Mutating a minibinder against a DUF234 domain-containing protein

The target was a DUF234 domain-containing protein from a hydrothermal vent metagenome.

Target sequence: MEFFYNSLADKPTLGGINYDFIDKNVTRRKDKVEDEYDILLVNGKDIAIIETKYKAHTADIEKLINKKYENFKKLYPEYKDYNHHLGLASFNINEDVKELASQNKVMLLQRKGDIIETIMP

Starting binder sequence: MKIIRFDFEGVPDPDSDKKEAIAMAKVFLLFLARARESKEDEVTFNYRDLSEEEKEEVRRLLS

Folding the sequences together gives this model.
Amino acid sequence: MEFFYNSLADKPTLGGINYDFIDKNVTRRKDKVEDEYDILLVNGKDIAIIETKYKAHTADIEKLINKKYENFKKLYPEYKDYNHHLGLASFNINEDVKELASQNKVMLLQRKGDIIETIMP
Amino acid sequence: MKIIRFDFEGVPDPDSDKKEAIAMAKVFLLFLARARESKEDEVTFNYRDLSEEEKEEVRRLLS
Repeated sequence: MEFFYNSLADKPTLGGINYDFIDKNVTRRKDKVEDEYDILLVNGKDIAIIETKYKAHTADIEKLINKKYENFKKLYPEYKDYNHHLGLASFNINEDVKELASQNKVMLLQRKGDIIETIMP
Repeated sequence: MKIIRFDFEGVPDPDSDKKEAIAMAKVFLLFLARARESKEDEVTFNYRDLSEEEKEEVRRLLS
């Protein structure tokens, strides 16, 4: 926990991009809406909402876009004018999940050995 | 559709953080601007091609 947090506190400058904050395992409640988020990353005018799974299923894409993102918009009005990026990070992503993610503008992050592959719809 | 790959071959001992989604997201955000500027459908960033300053930052994030 502290190791990851301390690394982010040293704001990286690679490529001239600074990221402001990362929060993980965040629970928030507002106006009788409550949800939790695995990873929220804020950088400039961008916020990434990234959910994690060991193995990704199409139901994970559906939950992200239909439940968690809808709740995010209600719980985090302070990010209303930011660019919103929805992502699913997983070690195992089948073609049906890739197709559904592409159709719904969800990015996929997958680790394959020494490569991190991101599919941006 | 665009596919962005970051090849971190050559990073010394990228052990504890490489299995976590947080490390993947950190590396992605670092290269997001460069990836968006590319007009290619598939682009790869190689750790070995980075400057030493950039390499040190990647090592910090992945350690």

Nothing here was measured; every structure and every outcome is a computed prediction.

Trial 1 made L29F in the starting design, which served as the reference until a variant outranked it. L29, in the binder's first helix, lay against target L41. The variant ranked about the same and was not kept. F29 also reached target Y19, N43, D46, I47 and A48, so wider contact alone was evidently not enough.

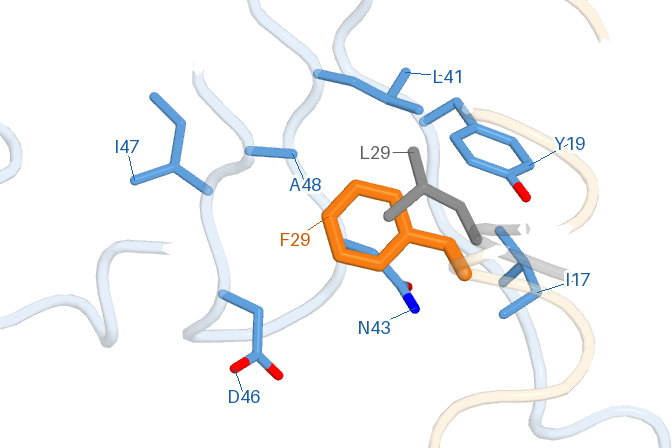
L29F near target Y19, L41, N43 and D46, with the old side chain gray, the new one orange and target residues blue. Here and below, any dashes link polar atoms that lie close in one sampled model; the text follows the consensus of the predictions, so the two can differ.

Trial 2 combined D17E/L30I in the same helix, where D17 had no steady partner and L30 touched target L14. The ranking was essentially unchanged, and neither mutation was retained. E17 reached target Y54 and F91, while I30 still met L14. Isoleucine probably preserved the hydrophobic contact, although opposing effects of the two mutations could have cancelled.

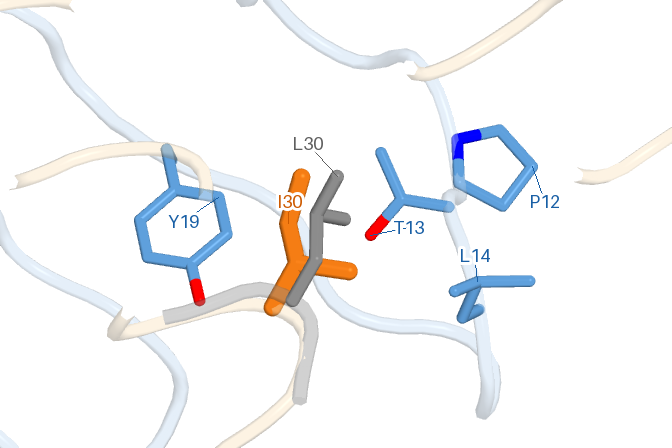
L30I beside target P12, T13, L14 and Y19.

Trial 3, F28Q, replaced a first-helix ring that rested on target M107, L109, T118 and M120. It ranked level with the reference, which stayed in place. The binder shifted, and Q28 hydrogen-bonded to target T118 and the backbone of I116. These polar bonds may have compensated for the lost hydrophobic packing.

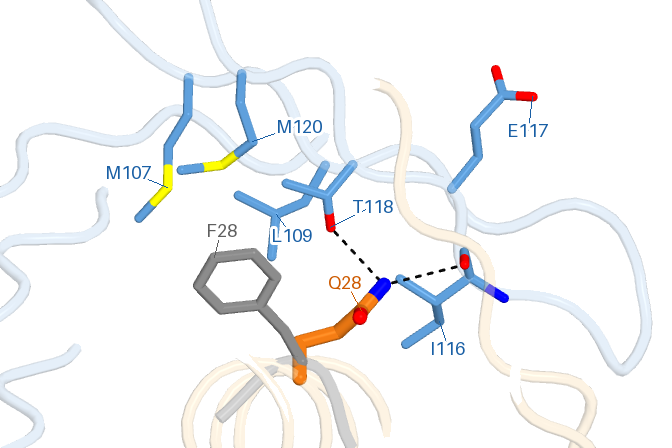
F28Q among target M107, L109, I116, T118 and M120.

Trial 4 was E9S/L29F. E9, in the loop after the binder's first strand, only grazed target D114, and L29 touched target L41. The pair ranked better and became the reference. S9 hydrogen-bonded to target D114, F29 spread out as before, and binder R34 gained a hydrogen bond to target T13. Since L29F alone had been neutral, serine probably mattered, alone or together with F29, by replacing a negative charge near an aspartate with a hydrogen-bond donor.

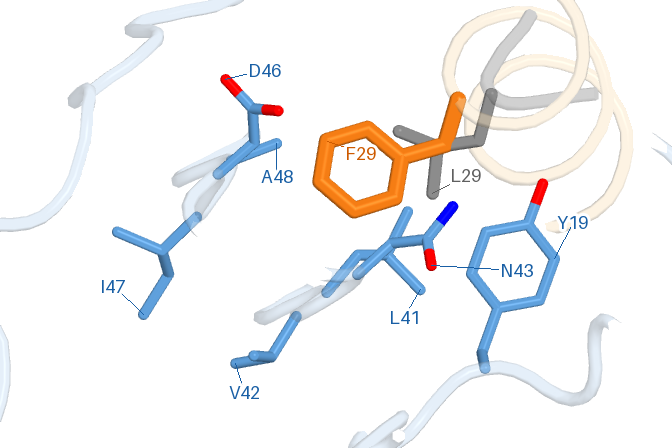
L29F with target Y19, L41, V42, N43, D46 and A48.

Trial 5 made R5Q in the first strand, where R5 lay against target I115 and formed a salt bridge with E117. The variant was predicted to bind more weakly and was dropped. Q5 touched both residues and hydrogen-bonded to target E117, but a neutral amide apparently could not replace the attraction between opposite charges.

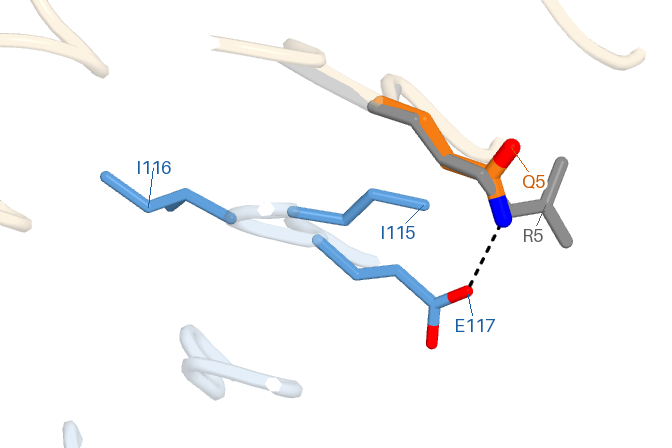
R5Q next to target I115, I116 and E117.

Trial 6, M1P, changed the binder's first residue, which had leaned on target I119. It brought a predicted gain and was carried forward. P1 only brushed target M120, while binder E20 left target F91 and R111 for a salt bridge with K24. These contacts did not readily explain the gain.

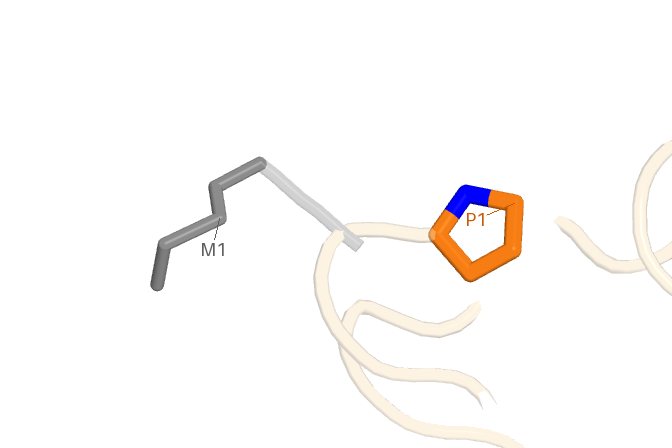
M1P, with the old binder laid onto the new pose and no target residue close enough to draw.

Trial 7 tested P1H/F29R. P1 had little contact with the target, whereas F29 covered target L41, V42, N43, D46, I47 and A48. The pair ranked worse and was discarded. H1 touched target I119, and R29 left the ring's patch for target Y19, where it made a backbone hydrogen bond. Losing the aromatic packing was a plausible cause, but neither mutation was tested alone.

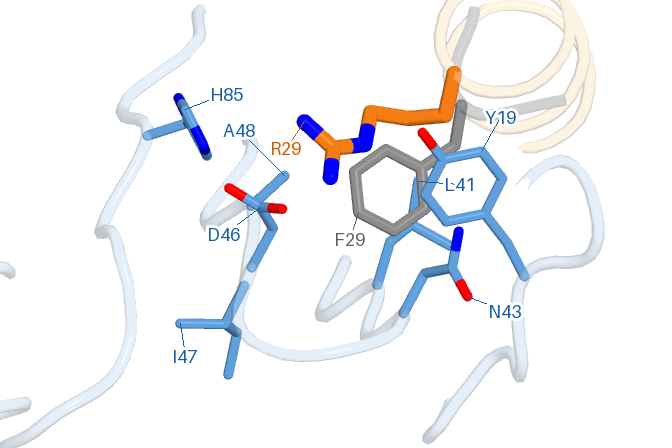
F29R near target Y19, L41, N43, D46 and H85.

Trial 8, K19E, reversed the charge of a first-helix residue with no lasting target contact. Predicted binding hardly moved, so K19 stayed. E19 just skimmed target K24, and binder E20 swung from that lysine back to target F91 and R111. Position 19 seemed too peripheral for its charge to matter much.

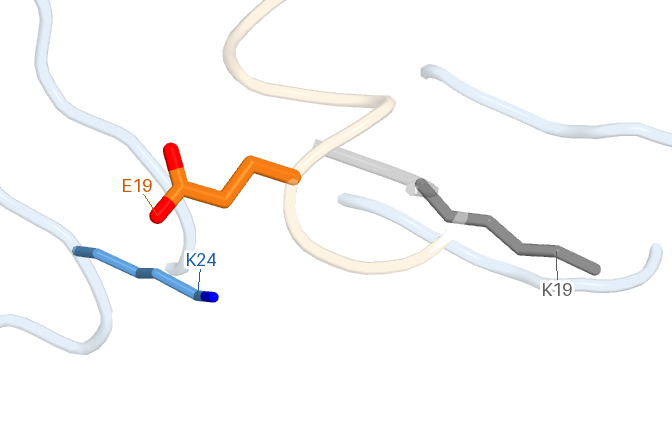
K19E near target K24, with the old binder laid onto the new pose.

Trial 9 made I4T in the first strand. I4 shared a backbone hydrogen bond with target T118 and set its side chain against M120. The result was a predicted loss, and I4 was retained. T4 kept the backbone bond but no longer touched target M120, suggesting that the smaller, more polar side chain gave up useful hydrophobic packing.

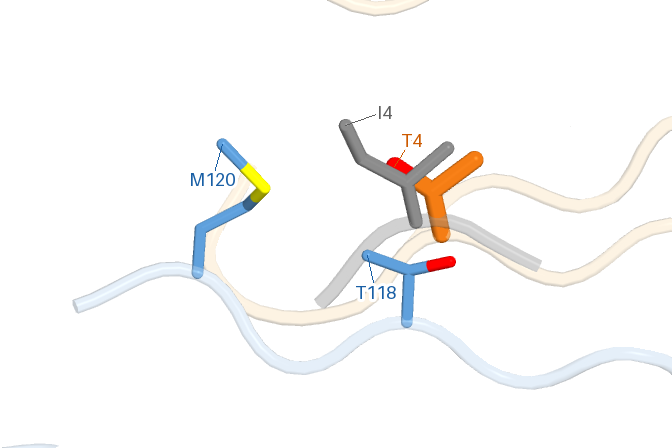
I4T beside target T118 and M120.

Trial 10 paired D7K/R36K. D7, on the first strand, touched target I115, while R36, on the first helix, formed a salt bridge with target D46 and a hydrogen bond with H85. The variant ranked far worse and was set aside. K7 touched target D114 and I115, and K36 kept the salt bridge but lost the hydrogen bond. Lysine may have been unable to span two partners as arginine's broad end group did, though the loss could not be assigned to either mutation.

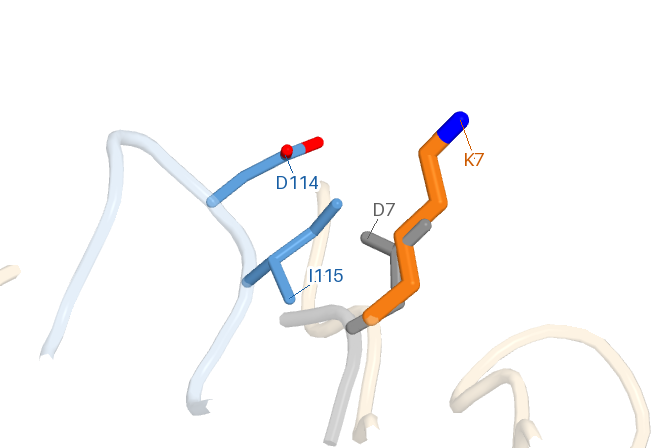
D7K beside target D114 and I115.

Trial 11, F28R, returned to the ring lying on target M107, L109, T118 and M120. The predicted loss was large, and F28 stayed. The binder could no longer be placed reliably, so no new contacts could be read. Because neutral glutamine had been tolerated in the starting design, the likely problem was burying a long, charged side chain in a mostly hydrophobic patch.

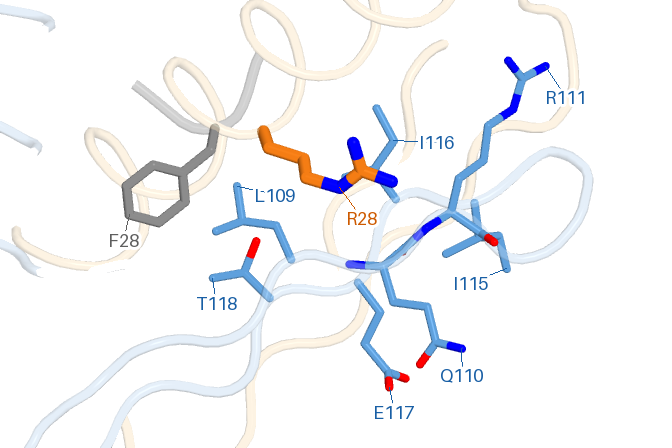
F28R laid onto the earlier design's pose, near target L109, R111, I116 and T118.

Trial 12 made E20M in the first helix, where E20 formed a salt bridge with target K24. The variant was predicted to bind far more tightly and became the reference. M20 settled against target F91, R111 and I116. Binder D13 gained a salt bridge with target R111, though it also came near the like-charged D114, and binder D17 reached target F91. Flexible, nonpolar methionine probably suited this largely hydrophobic surface better than a glutamate that had kept switching partners.

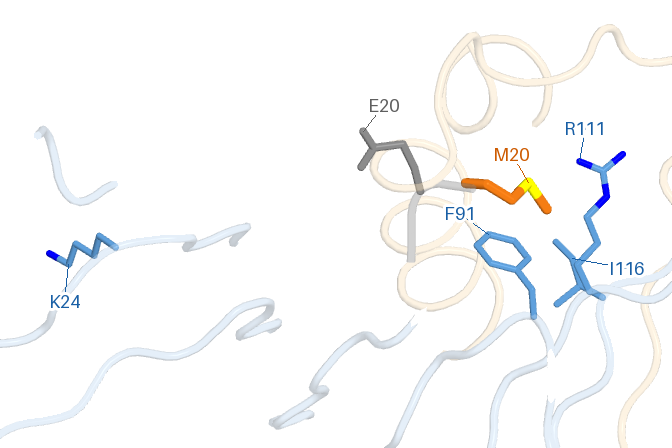
E20M with target K24, F91, R111 and I116.

Trial 13, I3A/F6V, shortened two side chains on the first strand. I3 lay against target E117, and F6 shared a backbone hydrogen bond with target I116. The pair ranked far worse and was not adopted. V6 kept that bond, A3 only grazed target T118, and binder A25 and L30 lost target I39 and L14, respectively. Less bulk may have loosened the strand and the helix together, but the two mutations' shares were unknown.

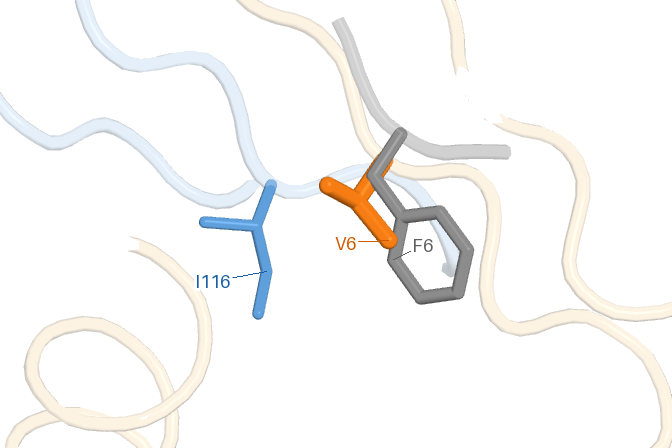
F6V next to target I116.

Trial 14 made F6W, enlarging the residue whose backbone paired with target I116. It was predicted to bind far more weakly, so F6 remained. W6 kept the bond and added packing against target I116, but binder M20 lost that residue and binder F8 lost target D114 and I115. The larger ring probably disturbed its neighbours.

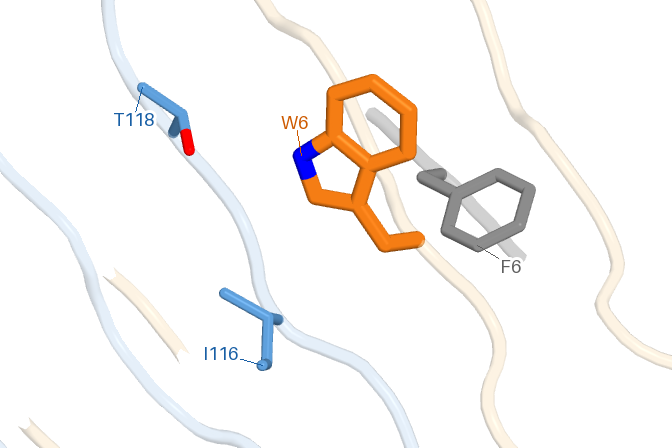
F6W beside target I116 and T118.

Trial 15, E54D, shortened a second-helix residue that touched target L14. It made no appreciable difference to the ranking and was not kept. D54 still reached target L14, so the extra length of glutamate appeared unnecessary.

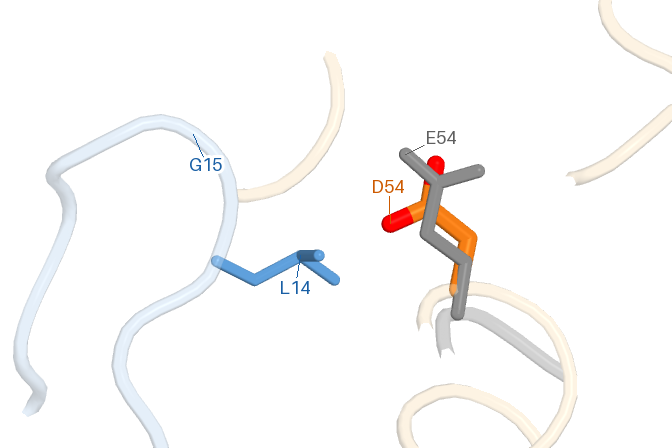
E54D near target L14 and G15.

Trial 16 made E53G one position earlier, where E53 had no steady target partner. The variant ranked far worse, leaving the reference unchanged. G53 had no partner either, but binder D13 lost its salt bridge with target R111, and M20 lost target I116. Local contacts did not explain this; glycine, a poor helix former, may have unsettled the binder's fold.

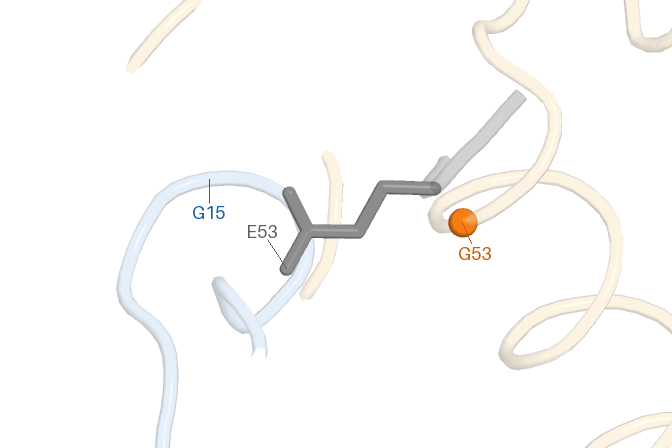
E53G near target G15.

Trial 17 tested D17E alone, now that D17 rested on target F91. The outcome was a predicted loss, and aspartate stayed. E17 scarcely reached target F91, while binder D13 and M20 lost target R111 and I116, respectively. The mutation had been part of a neutral pair in trial 2, so either L30I had masked its cost or the longer side chain fitted less well once M20 was present.

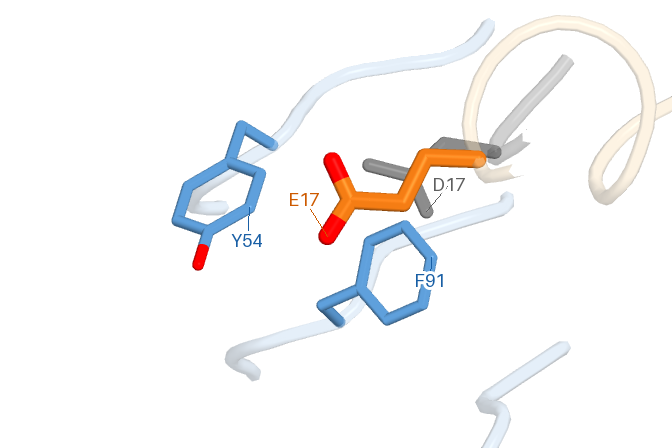
D17E beside target Y54 and F91.

Trial 18, L30D, changed the first-helix leucine that touched target L14. It ranked far worse and was dropped. The binder shifted, D30 made only glancing contact with target N43, and binder F8 and D13 lost contacts. As isoleucine had seemed acceptable here, the position probably needed a hydrophobic side chain, a role that a short carboxylate could not fill.

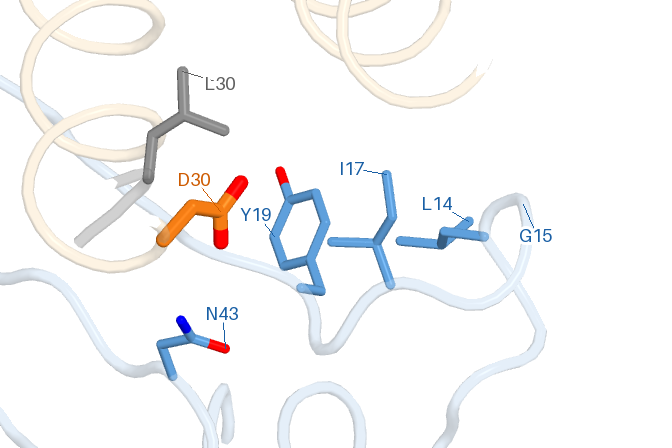
L30D among target L14, I17, Y19 and N43.

Trial 19 made A21L in the first helix, where A21 touched target T52. The variant was predicted to bind more tightly and became the reference. L21 kept target T52 and added A89, S90 and F91, while binder A25 gained target I50 and F28 regained target L109. Leucine likely filled space that alanine had left open, extending the hydrophobic contact beside M20.

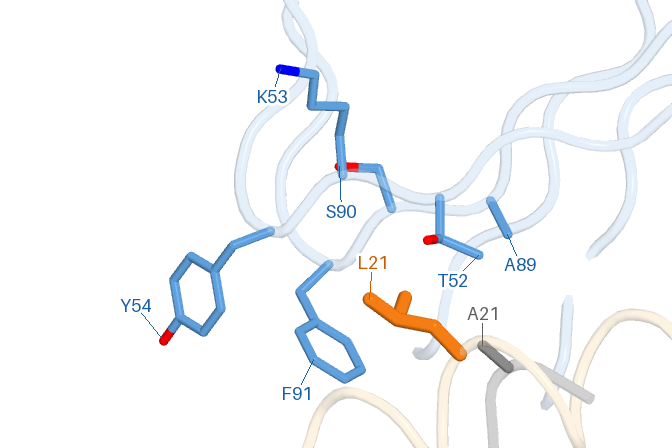
A21L with target T52, A89, S90 and F91.

That design was the best overall. It carried M1P/E9S/E20M/A21L/L29F, ranked far better than the start and had a confidently predicted interface.

Final binder sequence: PKIIRFDFSGVPDPDSDKKMLIAMAKVFFLFLARARESKEDEVTFNYRDLSEEEKEEVRRLLS

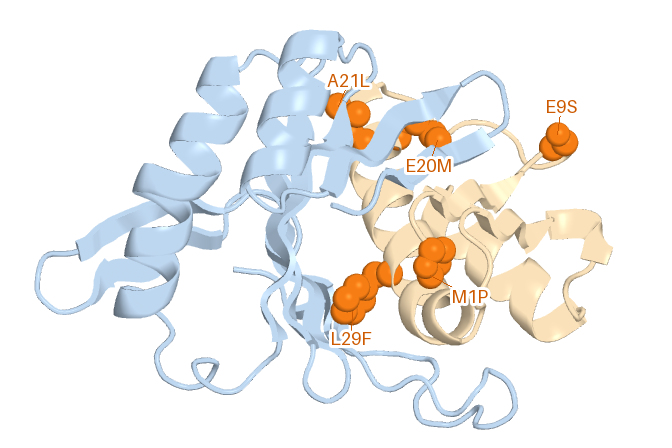
The whole final complex, with the target pale blue, the binder pale orange and side chains that differ from the start as orange spheres.

The predictions favored a binder that paired its backbone with the target, through positions 2, 4, 6 and 8 opposite target M120, T118, I116 and D114. Along this stretch they preferred a hydrophobic side chain at 4, a positive one at 5 for target E117, and phenylalanine over tryptophan at 6. A small hydrogen-bond donor at 9 was favored in the company of F29, as was proline at 1, for unclear reasons.

On the first helix, they favored sizeable nonpolar side chains at 20 and 21 around target F91, an uncharged residue at 28 and a hydrophobic one at 30, with aspartate rather than glutamate at 17 once M20 was present. Support for an aromatic ring at 29 and arginine at 36 came only from paired mutations. Positions 19 and 54 tolerated the changes tried. The changes to avoid were arginine at 28, aspartate at 30, glycine at 53 in the second helix, and smaller hydrophobic or polar replacements such as I3A/F6V and I4T on the pairing strand.